# Shaping a helical minibinder for a Vigna phytocyanin domain

The target is a phytocyanin domain-containing protein from Vigna: MLVLCSDMAHATNYVVGGRDGWSTNASSWSGKVFKTGDKLLFVYDATKHNVVVVDQGGYNSCSAPAGSKTYQTGHDYIQLLKGLSYFISSFPGDCQAGTKFSCTAL

The starting binder is a 72-residue minibinder: DKKEIKEMLRYIYYMLDKMFNDAEVMYVEVFRELKKEKPGSYEAKILKKILKELDKLMKILEKAKKIVKKLL

A model of the two together, with the target as the first chain:
């Protein structure tokens, strides 16, 4: 059941990569500045991608340490915390091909 | 003065961008609901109409953003 939620705290929801979704074009979105509490929506074919929260080292090396928080539903809302955030797909070749995203929430 | 107008235009650009991103989220969510409906059903027809209008809205917002950006 879809429930409409009013976002009165100046937070905005963003589809990462726009209508192209979470794909090799997602890295072109990197560097956007958001606000704490904004939500990122990752939309993708879950048989081909996932979303892994990593640190800067994992982002740069396209690696996800064991225990990294991982989303695999194909339709994932992730709320931003203040500071730097880094996301990759850990599927083979994905991150290297551009399925990665970084941002700052102020 | 010119400084105040520039600040106003930056705010307008920000608000247009926010509207665009909200419209994109709505589009994705409506499309997801459409995929659950039987083709040709009343519900599917309504959801398709909503998608068409959201697409128009996003195009208008992109155009408005470009105009404001040229003035910055």
């Amino acid at each position: 059941m879809l429930v409409l939620c009013s976002d009165m705290a100046h937070a905005t929801n963003y589809v990462v990569g726009g209508r192209d979704g979470w794909s090799t074009n997602a890295s072109s979105w990197s560097g956007k500045v958001f606000k704490t509490g904004d939500k990122l929506l990752f939309v993708y074919d879950a048989t081909k991608h996932n979303v892994v929260v990593v640190d800067q080292g994992g982002y740069n090396s396209c690696s996800a340490p064991a225990g990294s928080k991982t989303y695999q539903t194909g339709h994932d809302y992730i709320q931003l915390l203040k500071g730097l955030s880094y996301f990759i797909s850990s599927f083979p070749g994905d991150c290297q091909a551009g399925t990665k995203f970084s941002c700052t929430a102020l | 003065d010119k400084k105040e107008i520039k600040e106003m235009l930056r705010y307008i650009y920000y608000m247009l961008d926010k509207m665009f991103n909200d419209a994109e989220v709505m589009y994705v969510e409506v499309f997801r609901e459409l995929k659950k409906e039987k083709p040709g059903s009343y519900e599917a027809k309504i959801l398709k109409k909503i998608l068409k209008e959201l697409d128009k809205l996003m195009k208008i917002l992109e155009k408005a953003k470009k105009i404001v950006k040229k003035l910055l």

The target site spans residues His10 to Val15, a loop bearing Gly18 and Arg19, a charged group of Lys32, Lys35 and Asp38, and strand residues including Leu41, His75 and Tyr77. All structures and binding effects here are computed, not measured. Each mutant is built on the best design so far and compared with it. We begin with a binder that the predictions cannot place reliably on the target.

## The binder's first helix

E29Y replaces a glutamate in the first helix, whose partners are unknown at this stage. Would it be a predicted gain or loss for binding?

Result: A loss. The mutant also lacks a reliable placement, so no contacts explain the drop. Glu29 stays.

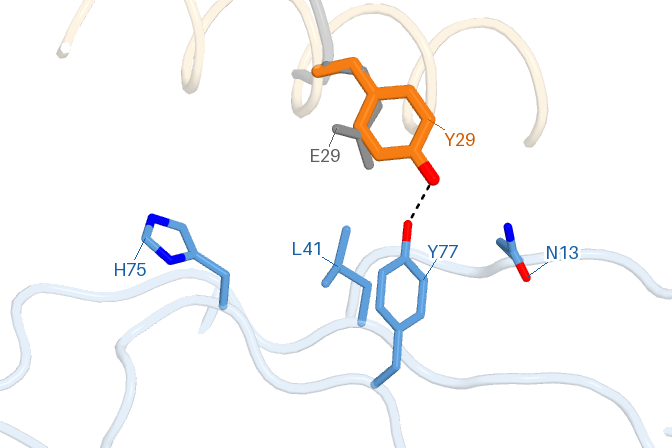
E29Y near target Asn13, Leu41, His75 and Tyr77, with the old side chain gray, the new one orange and target residues blue. Dashes in these pictures mark polar contacts in a single prediction; only those that persist from model to model count as bonds in the text.

E7A, V25A and Y27W alter the same helix, again with no known contacts to go on. Do they make a better binder in the model?

Result: Yes, they do, and all three carry forward. The binder now has a defined position, with Ala25 against target Asn13, Trp27 against target Arg19, and Ala7 making no lasting contact. A smaller residue at 25 may let the helix approach, while tryptophan offers arginine a broad ring to lie on. Neither effect is tested alone.

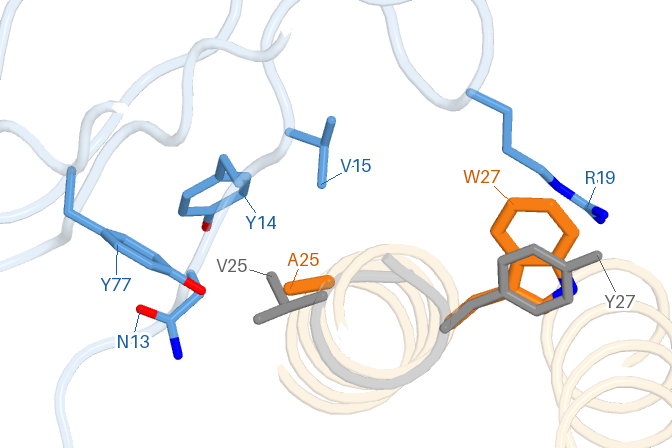
V25A and Y27W with target Asn13, Val15, Arg19 and Tyr77.

## Facing the target's Thr12 to Arg19 stretch

Binder Asn21 rests on target Tyr14, and binder Glu24 on target Gly18. Is it correct to say that the N21D, E24L mutant is predicted to outperform the best design so far?

Result: Incorrect; it underperforms by a wide margin and no longer docks convincingly. A new charge beside an aromatic ring could be costly, as could a greasy side chain beside a polar loop.

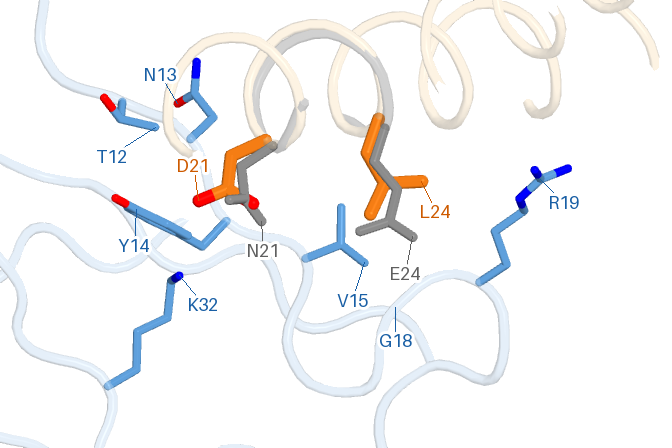
N21D and E24L, overlaid on the earlier design's pose, with target Tyr14, Gly18 and Arg19.

Binder Asp22 touches target Thr12 and hydrogen-bonds to the backbone of Asn13, whose residue also meets binder Ala25. Binder Glu29 hydrogen-bonds to target His75 and Tyr77. Do D22I, A25R and E29D together weaken predicted binding?

Result: Yes, greatly, and the binder's position becomes uncertain. Isoleucine has no side-chain hydrogen bonds to offer, arginine needs far more room than alanine, and aspartate has a shorter reach than glutamate. Any of these might be responsible.

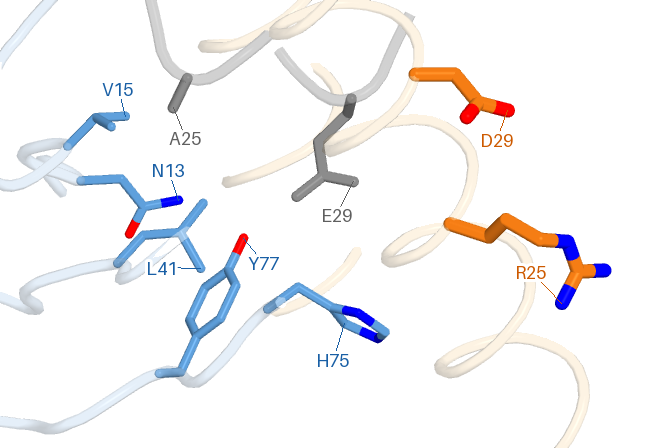
A25R and E29D with target Asn13, His75 and Tyr77.

N21L and A25V change the binder residues lying on target Tyr14 and Asn13, while D55Q replaces a second-helix aspartate that forms a salt bridge with target Arg19. Would the model see a gain or a loss?

Result: A large loss, with no dependable pose. Glutamine cannot supply the charge for that salt bridge, and the other two substitutions add hydrophobic bulk near polar groups. Their shares cannot be separated.

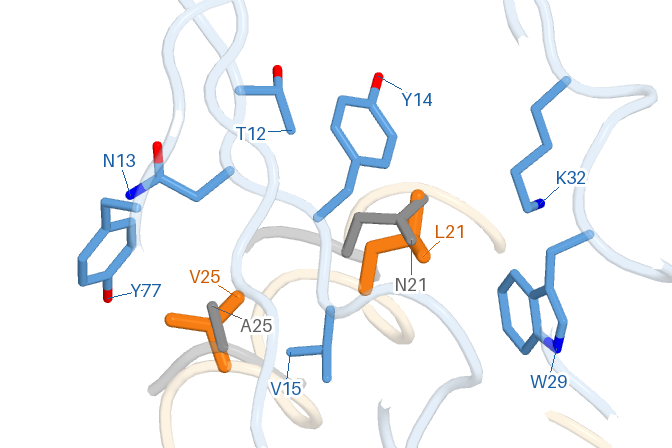
N21L and A25V with target Asn13, Tyr14 and Val15.

Binder Tyr14 grazes target Lys35, Glu24 lies on target Gly18, and Asp55 pairs with target Arg19. Do Y14L, E24Q and D55S improve the computed binding?

Result: No, they make it far worse, and the docking is unresolved. Two negative charges disappear from around the Arg19 loop, a plausible cause, though Y14L may contribute.

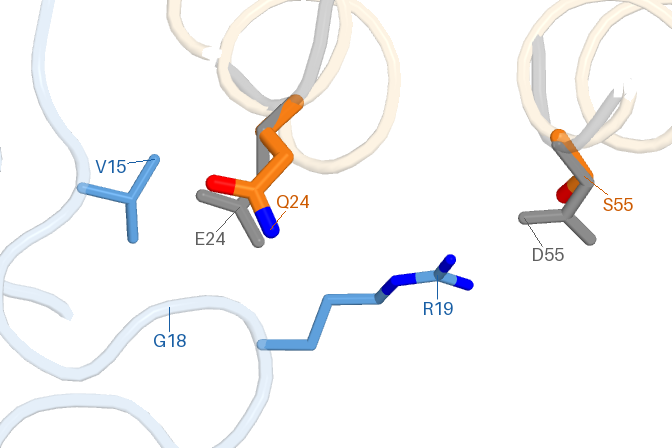
E24Q and D55S, overlaid on the earlier design's pose, with target Val15, Gly18 and Arg19.

E24K and A25G replace the binder's contacts with target Gly18 and Asn13. Is it correct to expect this mutant to outperform the best design so far?

Result: Incorrect; it is predicted to fall far behind and has no settled position. Lysine may be repelled by target Arg19, while glycine gives up a methyl group and tends to loosen helices. The design with E7A, V25A and Y27W remains the reference.

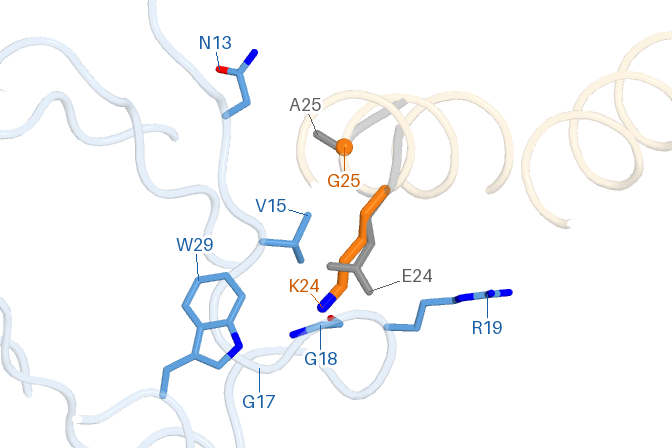
E24K and A25G, overlaid on the earlier design's pose, with target Asn13, Gly18 and Arg19.

## Along the length of the contact helix

Binder Lys18 and Asp22 both touch target Thr12, and Asp22 also bonds to the target Asn13 backbone. Do K18R and D22N make a weaker binder in the model?

Result: No, a stronger one, and both are kept. Arg18 hydrogen-bonds to target Thr12 and the His10 backbone, lies against Thr12 and Lys35, and forms a salt bridge with Asp38. Asn22 preserves the aspartate's contacts, and binder Tyr14 gains a contact with target Val33. Arginine's branched tip can serve several partners at once, which may explain the gain, although the two substitutions are not tested apart.

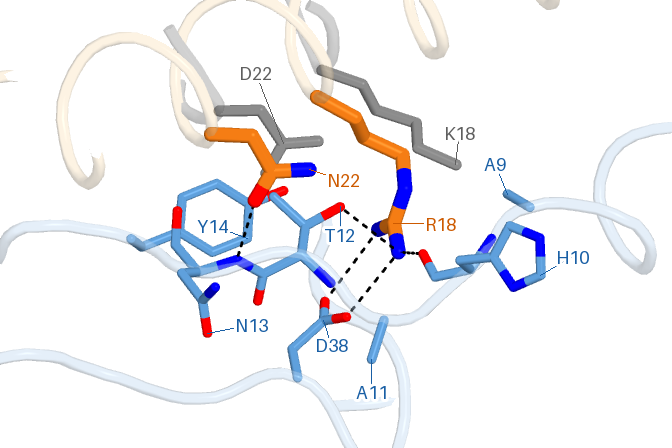
K18R and D22N with target His10, Thr12, Asn13 and Asp38.

Binder Arg32 lies against target His75 and hydrogen-bonds to it. Would R32M be a gain or a loss for predicted binding?

Result: Neither one, so Arg32 stays. Methionine keeps the contact with His75 but loses the hydrogen bond. This suggests that a long side chain covering the ring is enough here.

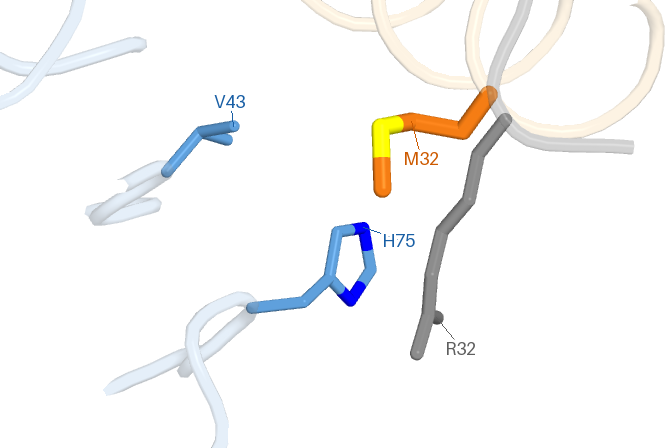
R32M with target Val43 and His75.

Binder Ala7 has no regular partner, while binder Tyr14 leans on target Val33 and Lys35. Do A7H and Y14D make a better binder in the prediction?

Result: Yes, they do, and both carry forward. Neither new residue holds a lasting contact, and Arg18 even loses its bond to the target His10 backbone, so the contacts do not explain the gain. Longer-range attraction between Asp14 and the target's lysines is one possibility.

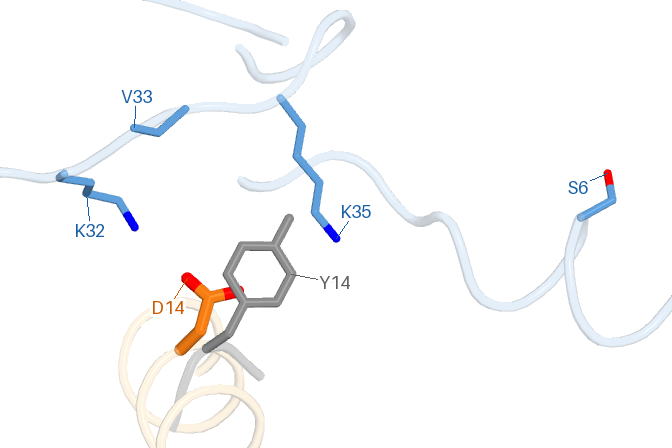
Y14D with target Lys32, Val33 and Lys35.

Binder Arg18 now hydrogen-bonds to target Thr12 and Tyr14 and pairs with Asp38, despite lying close to the like-charged Lys35. Binder Glu29 bonds to target His75 and Tyr77. Is it correct to say that the R18G, E29A mutant outperforms the best design so far in modelled binding?

Result: Incorrect; it underperforms badly and cannot be placed with confidence. Neither short replacement can make those side-chain bonds, so the helix probably loses an anchor toward each end of the interface.

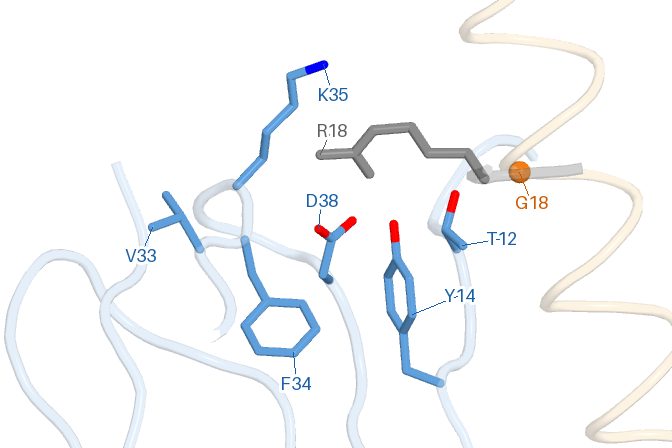
R18G with target Thr12, Tyr14, Lys35 and Asp38.

## The Arg19 loop and its surroundings

In the binder's second helix, Met58 only brushes target Arg19. Does M58Q weaken predicted binding?

Result: No, it strengthens it, and Gln58 is kept. The new amide hydrogen-bonds to Arg19. Binder Glu24 also trades its Gly18 contact for one with target Val15 and a salt bridge to Arg19. Glutamine is a better hydrogen-bond acceptor than methionine and may hold the arginine where Glu24 can reach it.

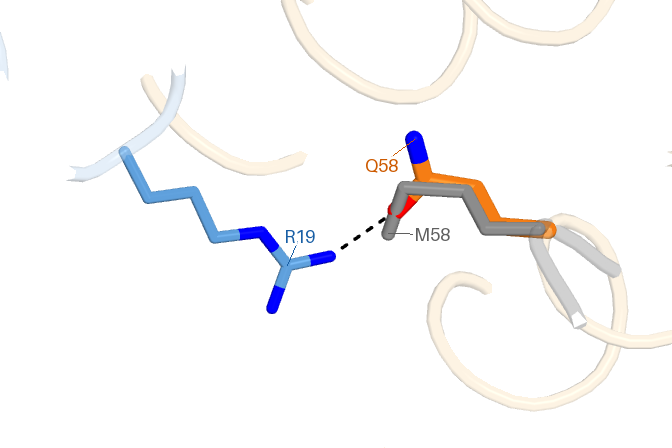
M58Q with target Arg19.

Binder Arg18 ties into target His10, Thr12 and Asp38, Ala25 lightly touches target Asn13 and Val15, and Val28 sits on target Val15 and Leu41. Would R18D, A25V and V28Y be a computed gain or loss?

Result: A large loss. Val25 packs more widely, and Tyr28 leaves Leu41 to reach target Val43 and bond to the Gly18 and Arg19 backbone. However, Asp18 hardly touches the target, binder Asn22 loses its Thr12 contact and a bond to Asn13, and Glu29 no longer rests on Tyr77. The charge reversal near target Asp38 and the added bulk may both unsettle the helix. New contacts need not repay the ones they displace.

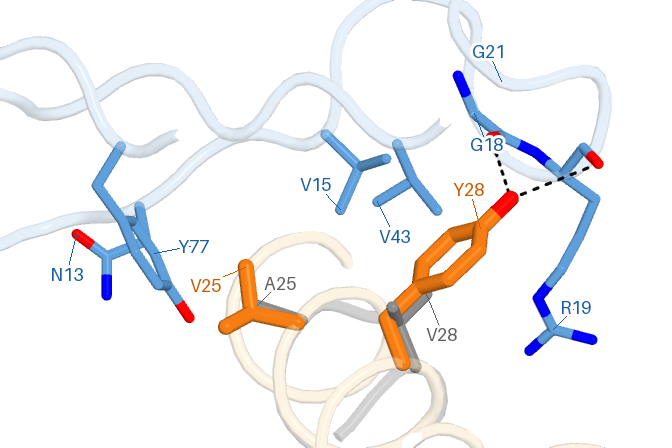
A25V and V28Y with target Asn13, Val15, Arg19 and Val43.

Binder Asn21 rests on target Tyr14. Binder Glu24 touches target Val15 and grips Arg19 through packing, a salt bridge and a hydrogen bond to its backbone. Do N21G and E24D make a better binder in the model?

Result: No, a far worse one. Gly21 only skims target Asn13 and Tyr14, though binder Asn22 gains a backbone-to-backbone bond with Asn13. Asp24 keeps the salt bridge and the Val15 contact but loses the rest of the grip on Arg19. Reach may matter as well as charge at 24, but the glycine could also account for the drop.

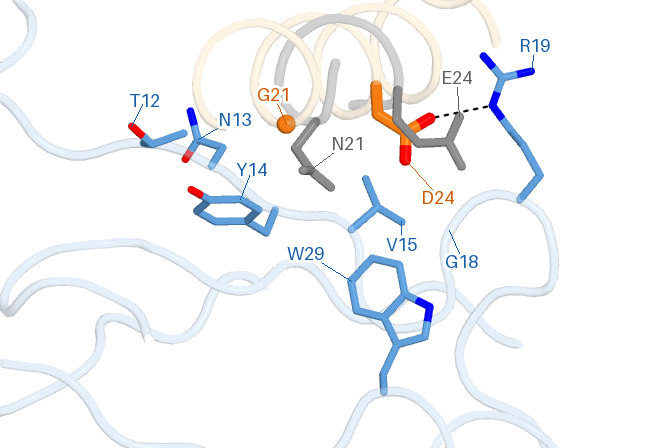
N21G and E24D with target Asn13, Tyr14, Val15 and Arg19.

## Across the binding face

Binder Asp17 pairs with target Lys32, Glu24 with target Arg19, and Glu29 bonds to target His75 and Tyr77. Is it correct to say that the D17E, E24Y, E29N mutant is predicted to outperform the best design so far?

Result: Incorrect; it does far worse, and its placement is unreliable. D17E keeps its charge, so the likelier culprits are tyrosine, which cannot form the Arg19 salt bridge, and the shorter, neutral asparagine.

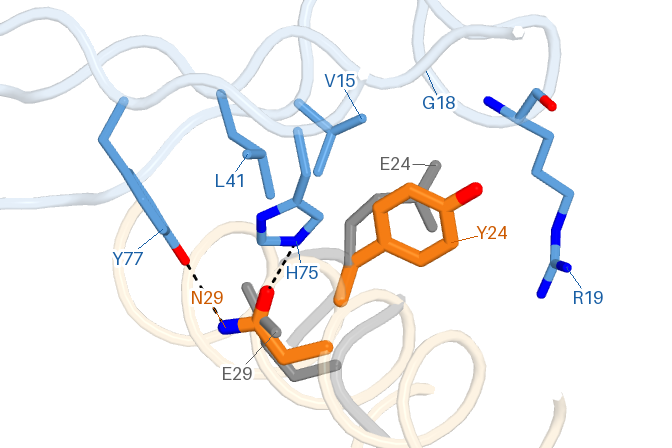
E24Y and E29N with target Val15, Arg19, His75 and Tyr77.

Binder Arg10 has no consistent partner on the target. Does R10L weaken predicted binding?

Result: No, it is about unchanged, and Arg10 stays. Leucine finds no partner either, as fits a position outside the interface.

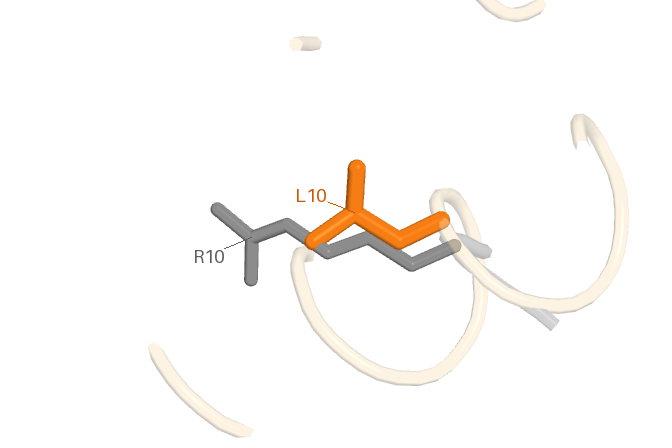
R10L, with no target residue close enough to be drawn.

Binder Ala25 sits in light contact with target Asn13 and Val15. Would A25R alone be a predicted gain or loss?

Result: A large loss, leaving no trustworthy pose. This single substitution shows that the position tolerates arginine poorly, probably because a long, charged side chain lacks room between helix and strand. Light contact does not always mean spare space.

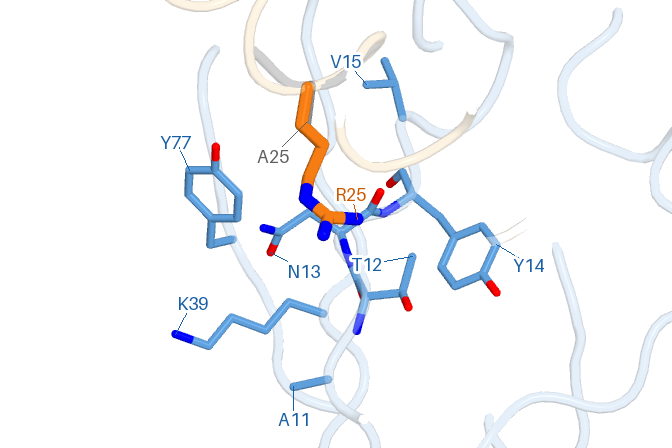
A25R, overlaid on the earlier design's pose, with target Asn13, Tyr14, Val15 and Tyr77.

## What this target wants from a binder

The best design overall is the M58Q mutant: DKKEIKHMLRYIYDMLDRMFNNAEAMWVEVFRELKKEKPGSYEAKILKKILKELDKLQKILEKAKKIVKKLL

Relative to the start, it carries E7H, Y14D, K18R, D22N, V25A, Y27W and M58Q. Its predicted binding is far better, and its interface is modelled with confidence.

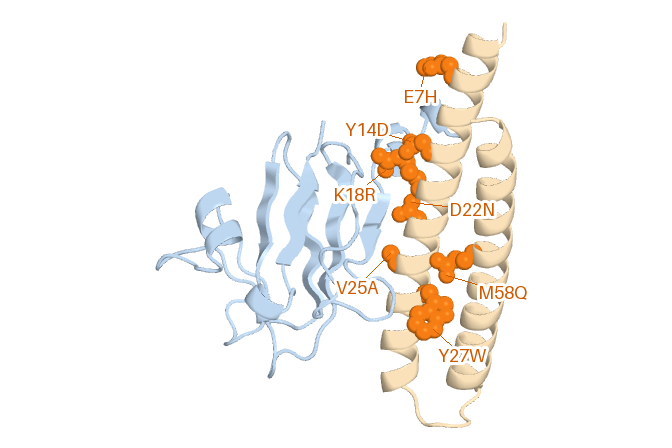
The final complex, with the target pale blue, the binder pale orange and side chains that differ from the start as orange spheres.

The predictions favor a first helix with polar anchors along its face. Binder Arg18 links target His10, Thr12 and Asp38, with Asp17 beside it pairing with target Lys32. The amides of binder Asn21 and Asn22 meet target Tyr14, Thr12 and Asn13. Further along, binder Glu29 reaches target His75 and Tyr77. Between these anchors, the predictions favor a small alanine at 25 and a compact hydrophobic valine at 28, over target Val15 and Leu41.

Target Arg19 draws partners from both binder helices: the negative charges of Glu24 and Asp55, the ring of Trp27 and the amide of Gln58. There is more freedom at binder position 32, where methionine serves about as well as arginine, and at 10, which lies outside the interface.

The clearest thing to avoid is arginine at 25. The predictions also disfavor mutants that remove the positive charge at 18, neutralize Asp55, or replace Asn21, Glu24 or Glu29, though most of that evidence comes from combined substitutions.